Researcher: The target is a bacterial SDR family NAD(P)-dependent oxidoreductase, possibly just one domain: MTDCNLTAKVVLVAGGAKNLGGLISREFASKGAKVVVHYHSQAAQQEAETTVQAVQRMGCEAFALQGDLTQPENVATLFEQAKDRFGRIDVAVNTVGKVLRKPIFK

The starting design is a 91-residue minibinder: QNPFGLKYVLEIDFQFKTKEGKEEIYASFDVYIIDLEKEEKGLKKEHREPRIRWKKKLTFEEAVKKSVEIIKKIQTGELDPKKLKKVQVLN

Predicted complex (target, then binder):
């Protein structure tokens, strides 16, 4: 895959460590995006690292962030950490069913 | 000190159901396009972002492909978020 339409874009994937989220993380990376792989608990840490490494082996940037998104303040923290690392967020993918838009607005 | 500048953020919501819990994933798929410059003023929820939806149940691959297509259309100017209705249904 050489279609890099998302070069310089940053995609945060909530629930991005495994299953559908892991596949979404890899697919956005294949389009040239930098990917923030969110996972909920330490139980998914290995899958998150596996997904990050898969993105890195594609020649793309990624890192994993842990957060319990049932707490609204943790959603805001997640976005702040992603911005601190990559300088921006262009796309937020929600595979976990929580509203991500509130922390962006407040 | 908006780290996003004048950029749009796409919030892409998947709702999915798996057969037996693991083999088939179907997505209900909404894309919210958020103009961060307009939304920094607080919690005015009445300034709702455009929502793009598909009523067809999508496979995982279809949903990812369509999300990338929306991103590309915004990048090329083919889709102008400021001209979308609050709820836009696409094929």
């Amino acid at each position: 895959m050489t279609d890099c339409n998302l070069t310089a874009k940053v995609v945060l994937v909530a629930g991005g460590a495994k299953n559908l989220g892991g596949l979404i993380s890899r697919e956005f990376a294949s389009k040239g995006a930098k990917v923030v792989v969110h996972y909920h608990s330490q139980a998914a840490q290995q899958e998150a690292e596996t997904t990050v490494q898969a993105v890195q082996r594609m020649g793309c940037e990624a890192f994993a962030l842990q957060g319990d998104l049932t707490q609204p303040e943790n959603v805001a923290t997640l976005f702040e950490q992603a911005k601190d690392r990559f300088g921006r967020i262009d796309v937020a993918v929600n595979t976990v069913g929580k509203v991500l838009r509130k922390p962006i607005f407040k | 000190q908006n780290p996003f500048g004048l950029k749009y953020v796409l919030e892409i919501d998947f709702q999915f159901k798996t057969k037996e819990g693991k083999e088939e994933i179907y997505a209900s798929f909404d894309v919210y396009i958020i103009d961060l410059e307009k939304e920094e003023k607080g919690l005015k929820k009445e300034h709702r972002e455009p929502r793009i939806r598909w009523k067809k149940k999508l496979t995982f691959e279809e949903a990812v492909k369509k999300s990338v297509e929306i991103i590309k259309k915004i990048q090329t100017g083919e889709l102008d978020p400021k001209k979308l209705k609050k709820v836009q249904v696409l094929n």

Where do they meet?

Modeller: The binder's first strand pairs with target strand residues D90 to N94. Its helix faces target L20 to E27, and its second strand and loops reach target R101 to F105. Every structure and binding effect here is a prediction from modelled interfaces, not a measurement.

Researcher: Each trial swaps binder residues in the parent sequence, the best so far. First is L43Y, at a loop position with no stable target contact.

Modeller: Predicted binding is unchanged, and the parent stays. Contacts appear elsewhere, including binder F4 with target F79 and I104, but the tyrosine finds no lasting partner.

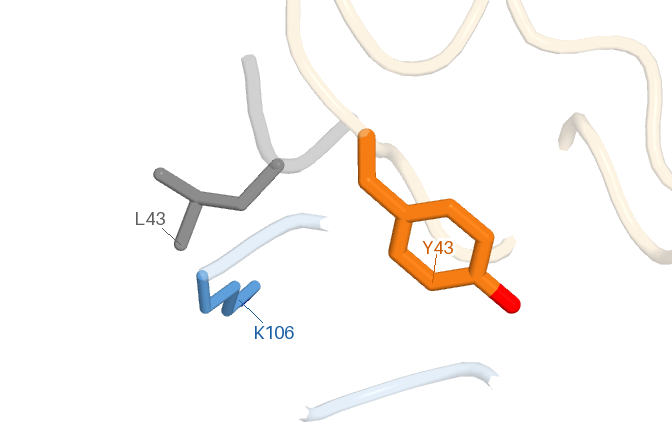
L43Y near target K106, with the old side chain gray, the new one orange and target residues blue. Here and below, any dashes link polar atoms that lie close in one sampled model; some don't hold up in repeat predictions, and the text doesn't count them.

Researcher: What about E11I? This strand glutamate hydrogen-bonds to the backbone of target L100 and forms a salt bridge with R101.

Modeller: The modelled interface holds level, so E11 stays. Isoleucine lies against target R101 and I104, while binder E49 also loses its bridge to R101. Nonpolar contact may offset the lost polar bonds.

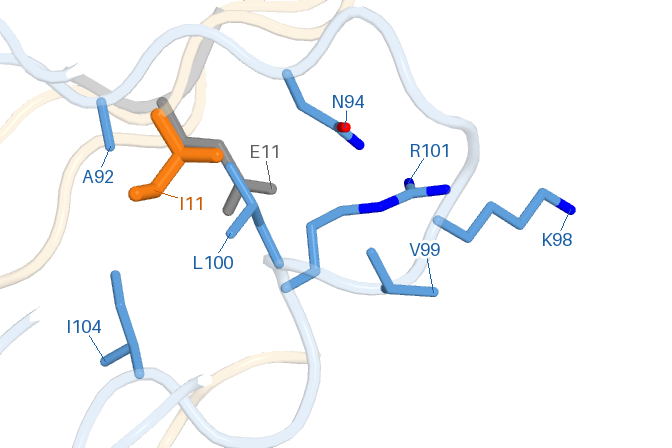
E11I with target L100, R101 and I104.

Researcher: And G42M/I71M? Loop G42 has no regular partner; helix I71 rests against target L6 and V91.

Modeller: Predicted binding is reduced, and both are dropped. The binder has no reliable placement. Methionine might fit poorly at 71 or restrict the glycine loop.

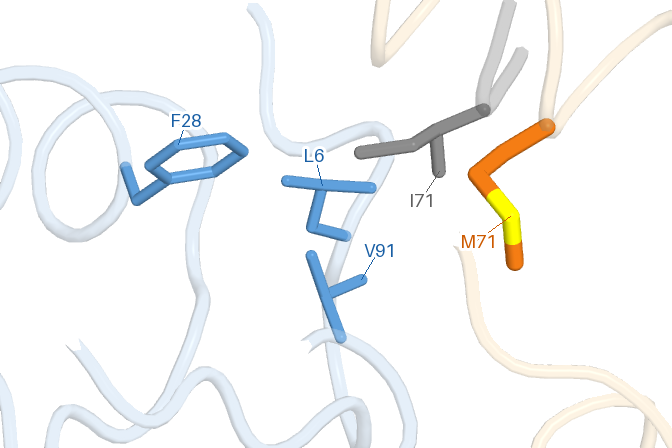
I71M overlaid on the earlier pose, with target L6, F28 and V91.

Researcher: Next is V9S/E49D/K72N/Q75D. Strand V9 grazes target I89 to A92, loop E49 bridges to target R101, and helix residues K72 and Q75 brush target N5 and K9, respectively.

Modeller: Predicted binding stays about the same, as does the parent. The pose shifts and D75 forms a salt bridge with target K9, but the bridges to target R101 disappear. Gains and losses may cancel.

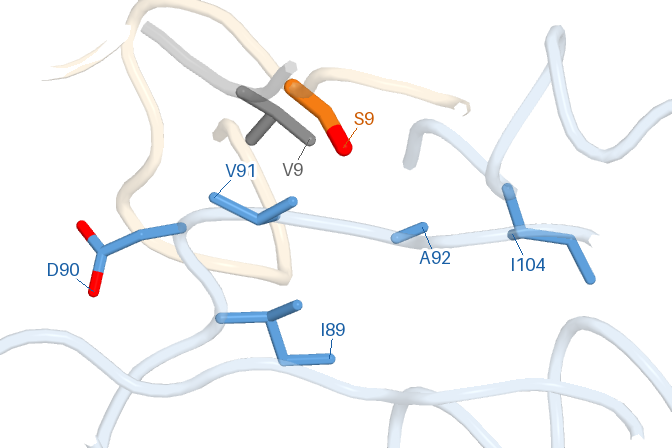
V9S with target I89 to A92.

Researcher: How about V9H/F14W/V64A/Q75D? Besides V9 and Q75, this changes strand F14, which touches target L20, I24 and V93 and bonds to N94's backbone, and helix V64, which meets target E27.

Modeller: The modelled interface improves, making this the parent. In a shifted pose, H9 meets target A92, W14 target L20, and A64 target L23 and I24, while D75 bridges to target K9. Binder K65 and V68 now reach target E27, though some strand contacts go. The smaller alanine may let the helix settle closer, but no swap is isolated.

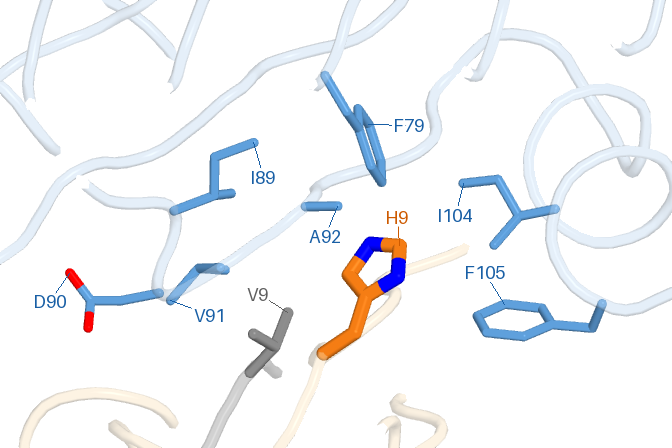
V9H with target I89 to A92, I104 and F105.

Researcher: Now E11R/W14F/I34L/E40K. E11 only skims target N94 and R101 here, W14 touches target L20, and strand I34 and loop E40 touch target F105.

Modeller: Predicted binding is unchanged, and none is kept. F14 still meets target L20, but positions 34, 36 and 40 leave target F105. R11's contact with target N94 and a new backbone bond from binder Y8 to target D90 may compensate.

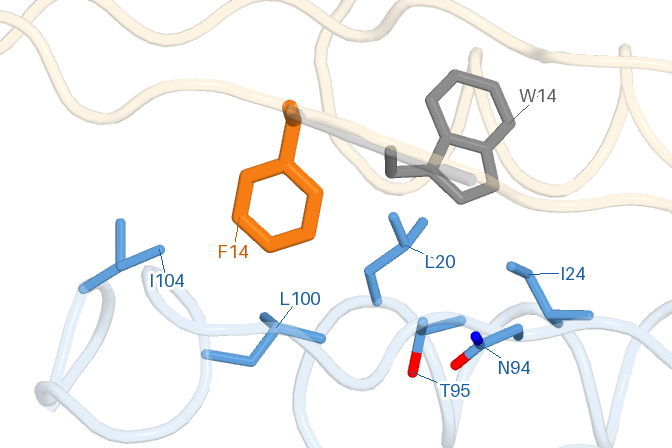
W14F with target L20, I24 and N94.

Researcher: What does E61K/V68I do? Both are helical: E61 grazes target L23, and V68 nestles against target E27, F28 and K31.

Modeller: The modelled interface deteriorates sharply, with no dependable pose, so the parent stands. Isoleucine's extra carbon could crowd the helices, or the charge reversal could be responsible.

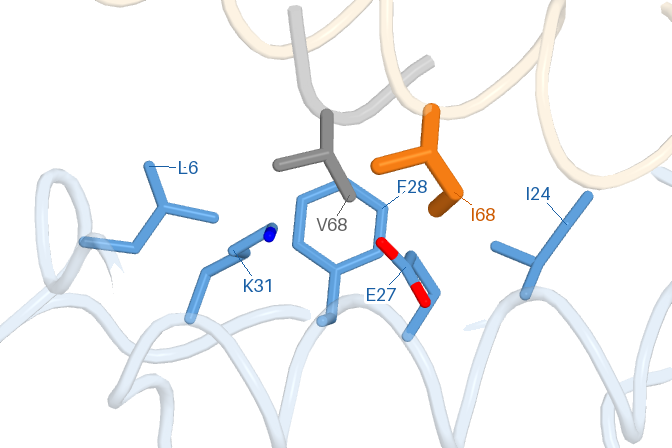
V68I with target E27, F28 and K31.

Researcher: And V68M alone, at that same spot?

Modeller: Predicted binding is greatly reduced, and valine stays. Again the binder cannot be placed with confidence. Both larger residues fitting badly would suggest a tight space.

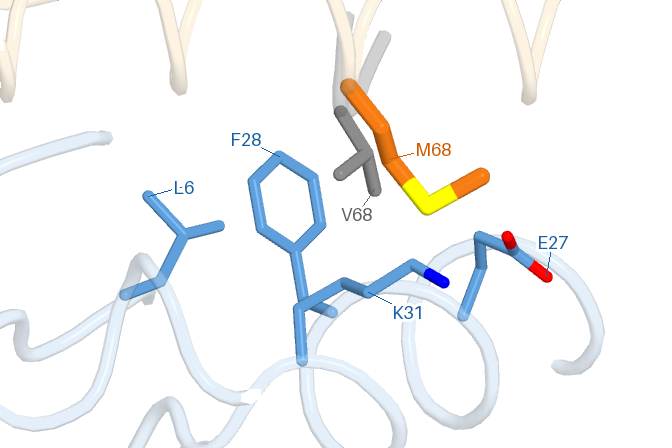
V68M overlaid on the earlier pose, with target E27, F28 and K31.

Researcher: Then Y8F/E49Q? Strand Y8 brushes target D90, and E49 bridges to target R101.

Modeller: The modelled interface is no better or worse, so neither carries forward. F8 skims target D90 to A92, Q49 loses the bridge, and binder L36 leaves target F105. The hydroxyl and the bridge both seem dispensable.

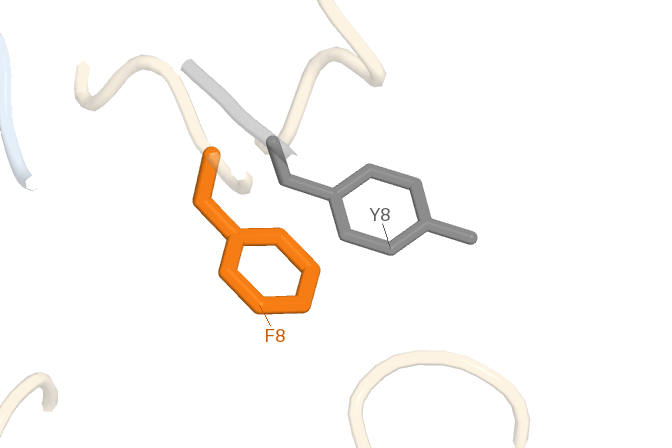
Y8F, with no target residue close enough to draw.

Researcher: Consider E11W/D13M/L36A/I71E. E11 skims target N94 and R101, strand D13 has no stable partner, loop L36 touches target F105, and I71 now meets target F28 and V91.

Modeller: Predicted binding is heavily reduced, no trustworthy pose emerges, and the set is discarded. Putting a charge against nonpolar target F28 and V91 is a plausible cause, though any of the swaps could contribute.

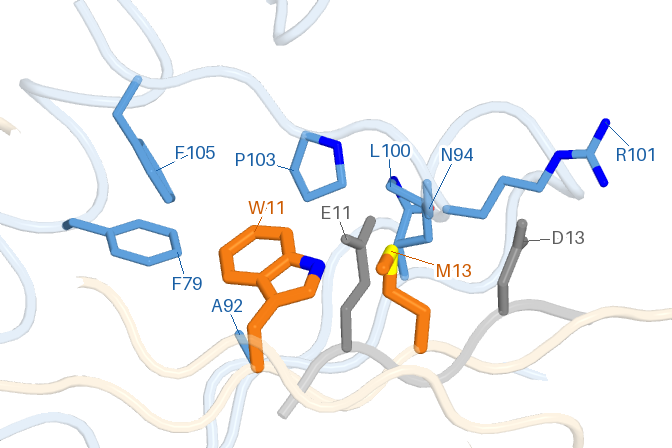
E11W/D13M with target A92, N94, L100 and R101.

Researcher: What of E11K/D13Y/E40V/E61S? E11 and D13 sit as before, E40 touches target F105, and E61 grazes target L23.

Modeller: The modelled interface deteriorates greatly, leaving the pose uncertain and the parent in place. The contacts don't explain it. Positions 13 and 61 each featured in an earlier large loss, but never alone.

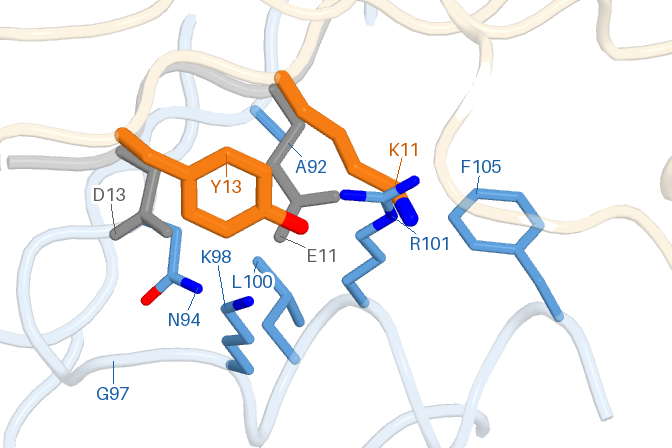
E11K/D13Y overlaid on the earlier pose, with target N94, L100 and R101.

Researcher: And L36N/A64G? L36 touches target F105; A64 touches target L23 and I24.

Modeller: Predicted binding is much reduced, so both are set aside. Neither new residue keeps a stable contact, and binder H9 leaves target A92. Both swaps remove nonpolar surface, and glycine may also loosen the helix.

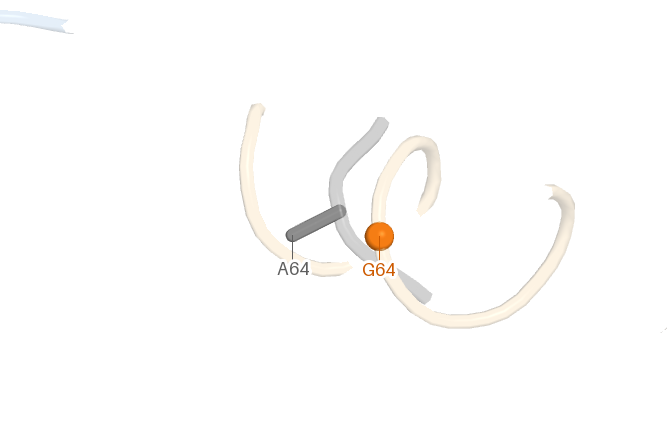
A64G with the old binder overlaid on the new pose and no target residue close enough to draw.

Researcher: What about L6A/H9L? Binder L6, in a loop, brushes target D90, and H9 rests on target A92.

Modeller: The modelled interface improves, and this becomes the parent. A6 reaches target I89 and L9 keeps target A92, while binder F4 gains target I104 and W14 gains target T95. Leucine may suit this nonpolar surface better than histidine, or alanine may let the loop approach.

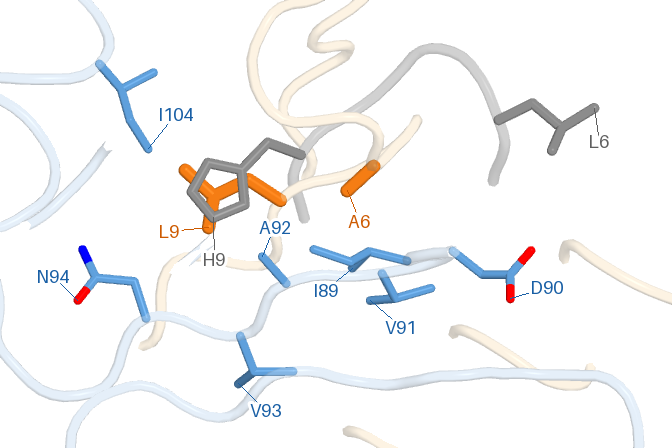
L6A/H9L with target I89 to N94, the old binder overlaid on the new pose.

Researcher: Next, F4H/L10D. Loop F4 touches target F79 and I104. Strand L10 touches target V93 and makes backbone bonds with A92 and N94.

Modeller: Predicted binding is reduced, and the parent is retained. The pose shifts, H4 merely grazes target R88, and binder I34 leaves target F105. D10 keeps the backbone bonds but loses target V93, suggesting that strand pairing needs nonpolar side chains in support.

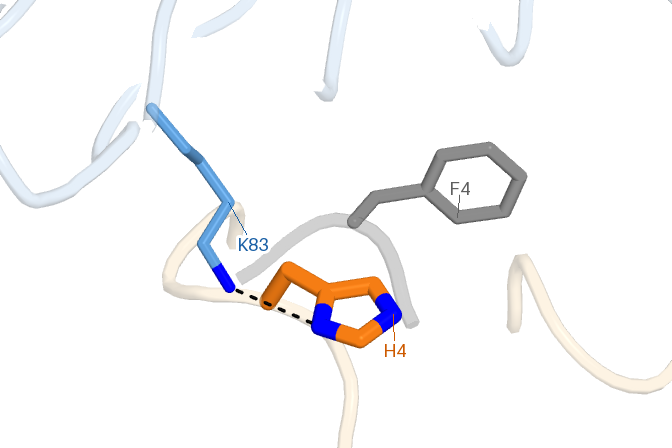
F4H with target K83, the old binder overlaid on the new pose.

Researcher: And A63L? This helix alanine lightly touches target L20.

Modeller: The modelled interface deteriorates, so alanine stays. Leucine does make fuller contact with target L20, and binder E11 gains target N94. These contacts don't explain the loss; perhaps the bulk strains the binder's own packing.

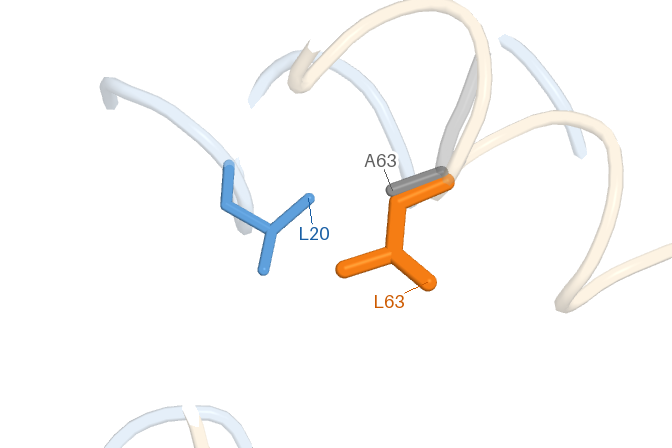
A63L with target L20.

Researcher: How does E49P fare, replacing the loop glutamate that bridges to target R101?

Modeller: Predicted binding is improved, and the swap is kept. Proline has no stable target contact. Since aspartate and glutamine gave no gain in their combinations, the benefit may come from proline stiffening the loop.

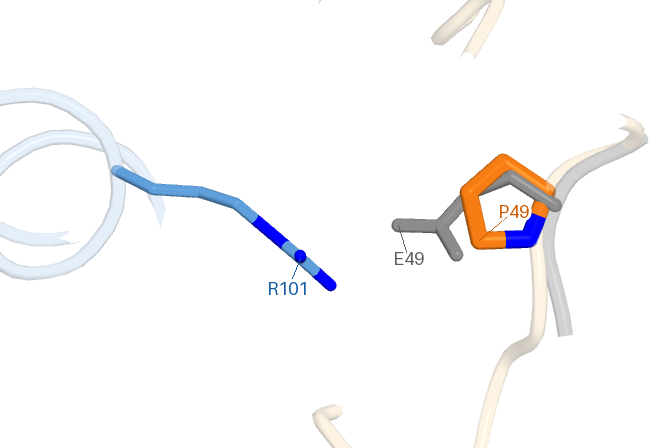
E49P with target R101.

Researcher: Which design is best overall?

Modeller: That one, with L6A/V9L/F14W/E49P/V64A/Q75D relative to the start. Its predicted binding is greatly improved, and its modelled interface is confident. The sequence is: QNPFGAKYLLEIDWQFKTKEGKEEIYASFDVYIIDLEKEEKGLKKEHRPPRIRWKKKLTFEEAAKKSVEIIKKIDTGELDPKKLKKVQVLN

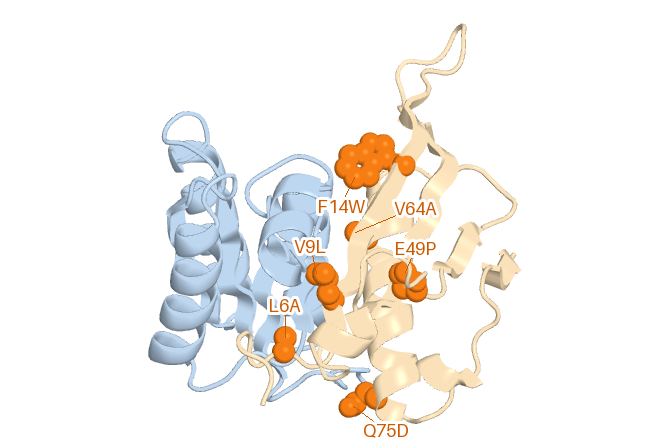
The final complex, with the target pale blue, the binder pale orange and side chains changed from the start as orange spheres.

Researcher: So what does this target want from a binder?

Modeller: The predictions favor a strand whose backbone pairs with target D90, A92 and N94, supported by nonpolar side chains: binder L9 against target A92, L10 and I12 against V93, and an aromatic at 14 against L20. Binder F4 covers target F79 and I104, while binder I34, L36 and L43 gather around target F105.

On the helix, they favor alanine at 63 and 64, valine at 68, and isoleucine at 71 against target F28 and V91. Binder D75 pairs with target K9, though its own contribution is never isolated. Salt bridges to target R101 look optional, and proline is preferred at 49.

Avoid extra bulk at 63 and 68. With less certainty, since those swaps came in groups, avoid glycine at 64 and polar or charged residues at 4, 10, 36 and 71.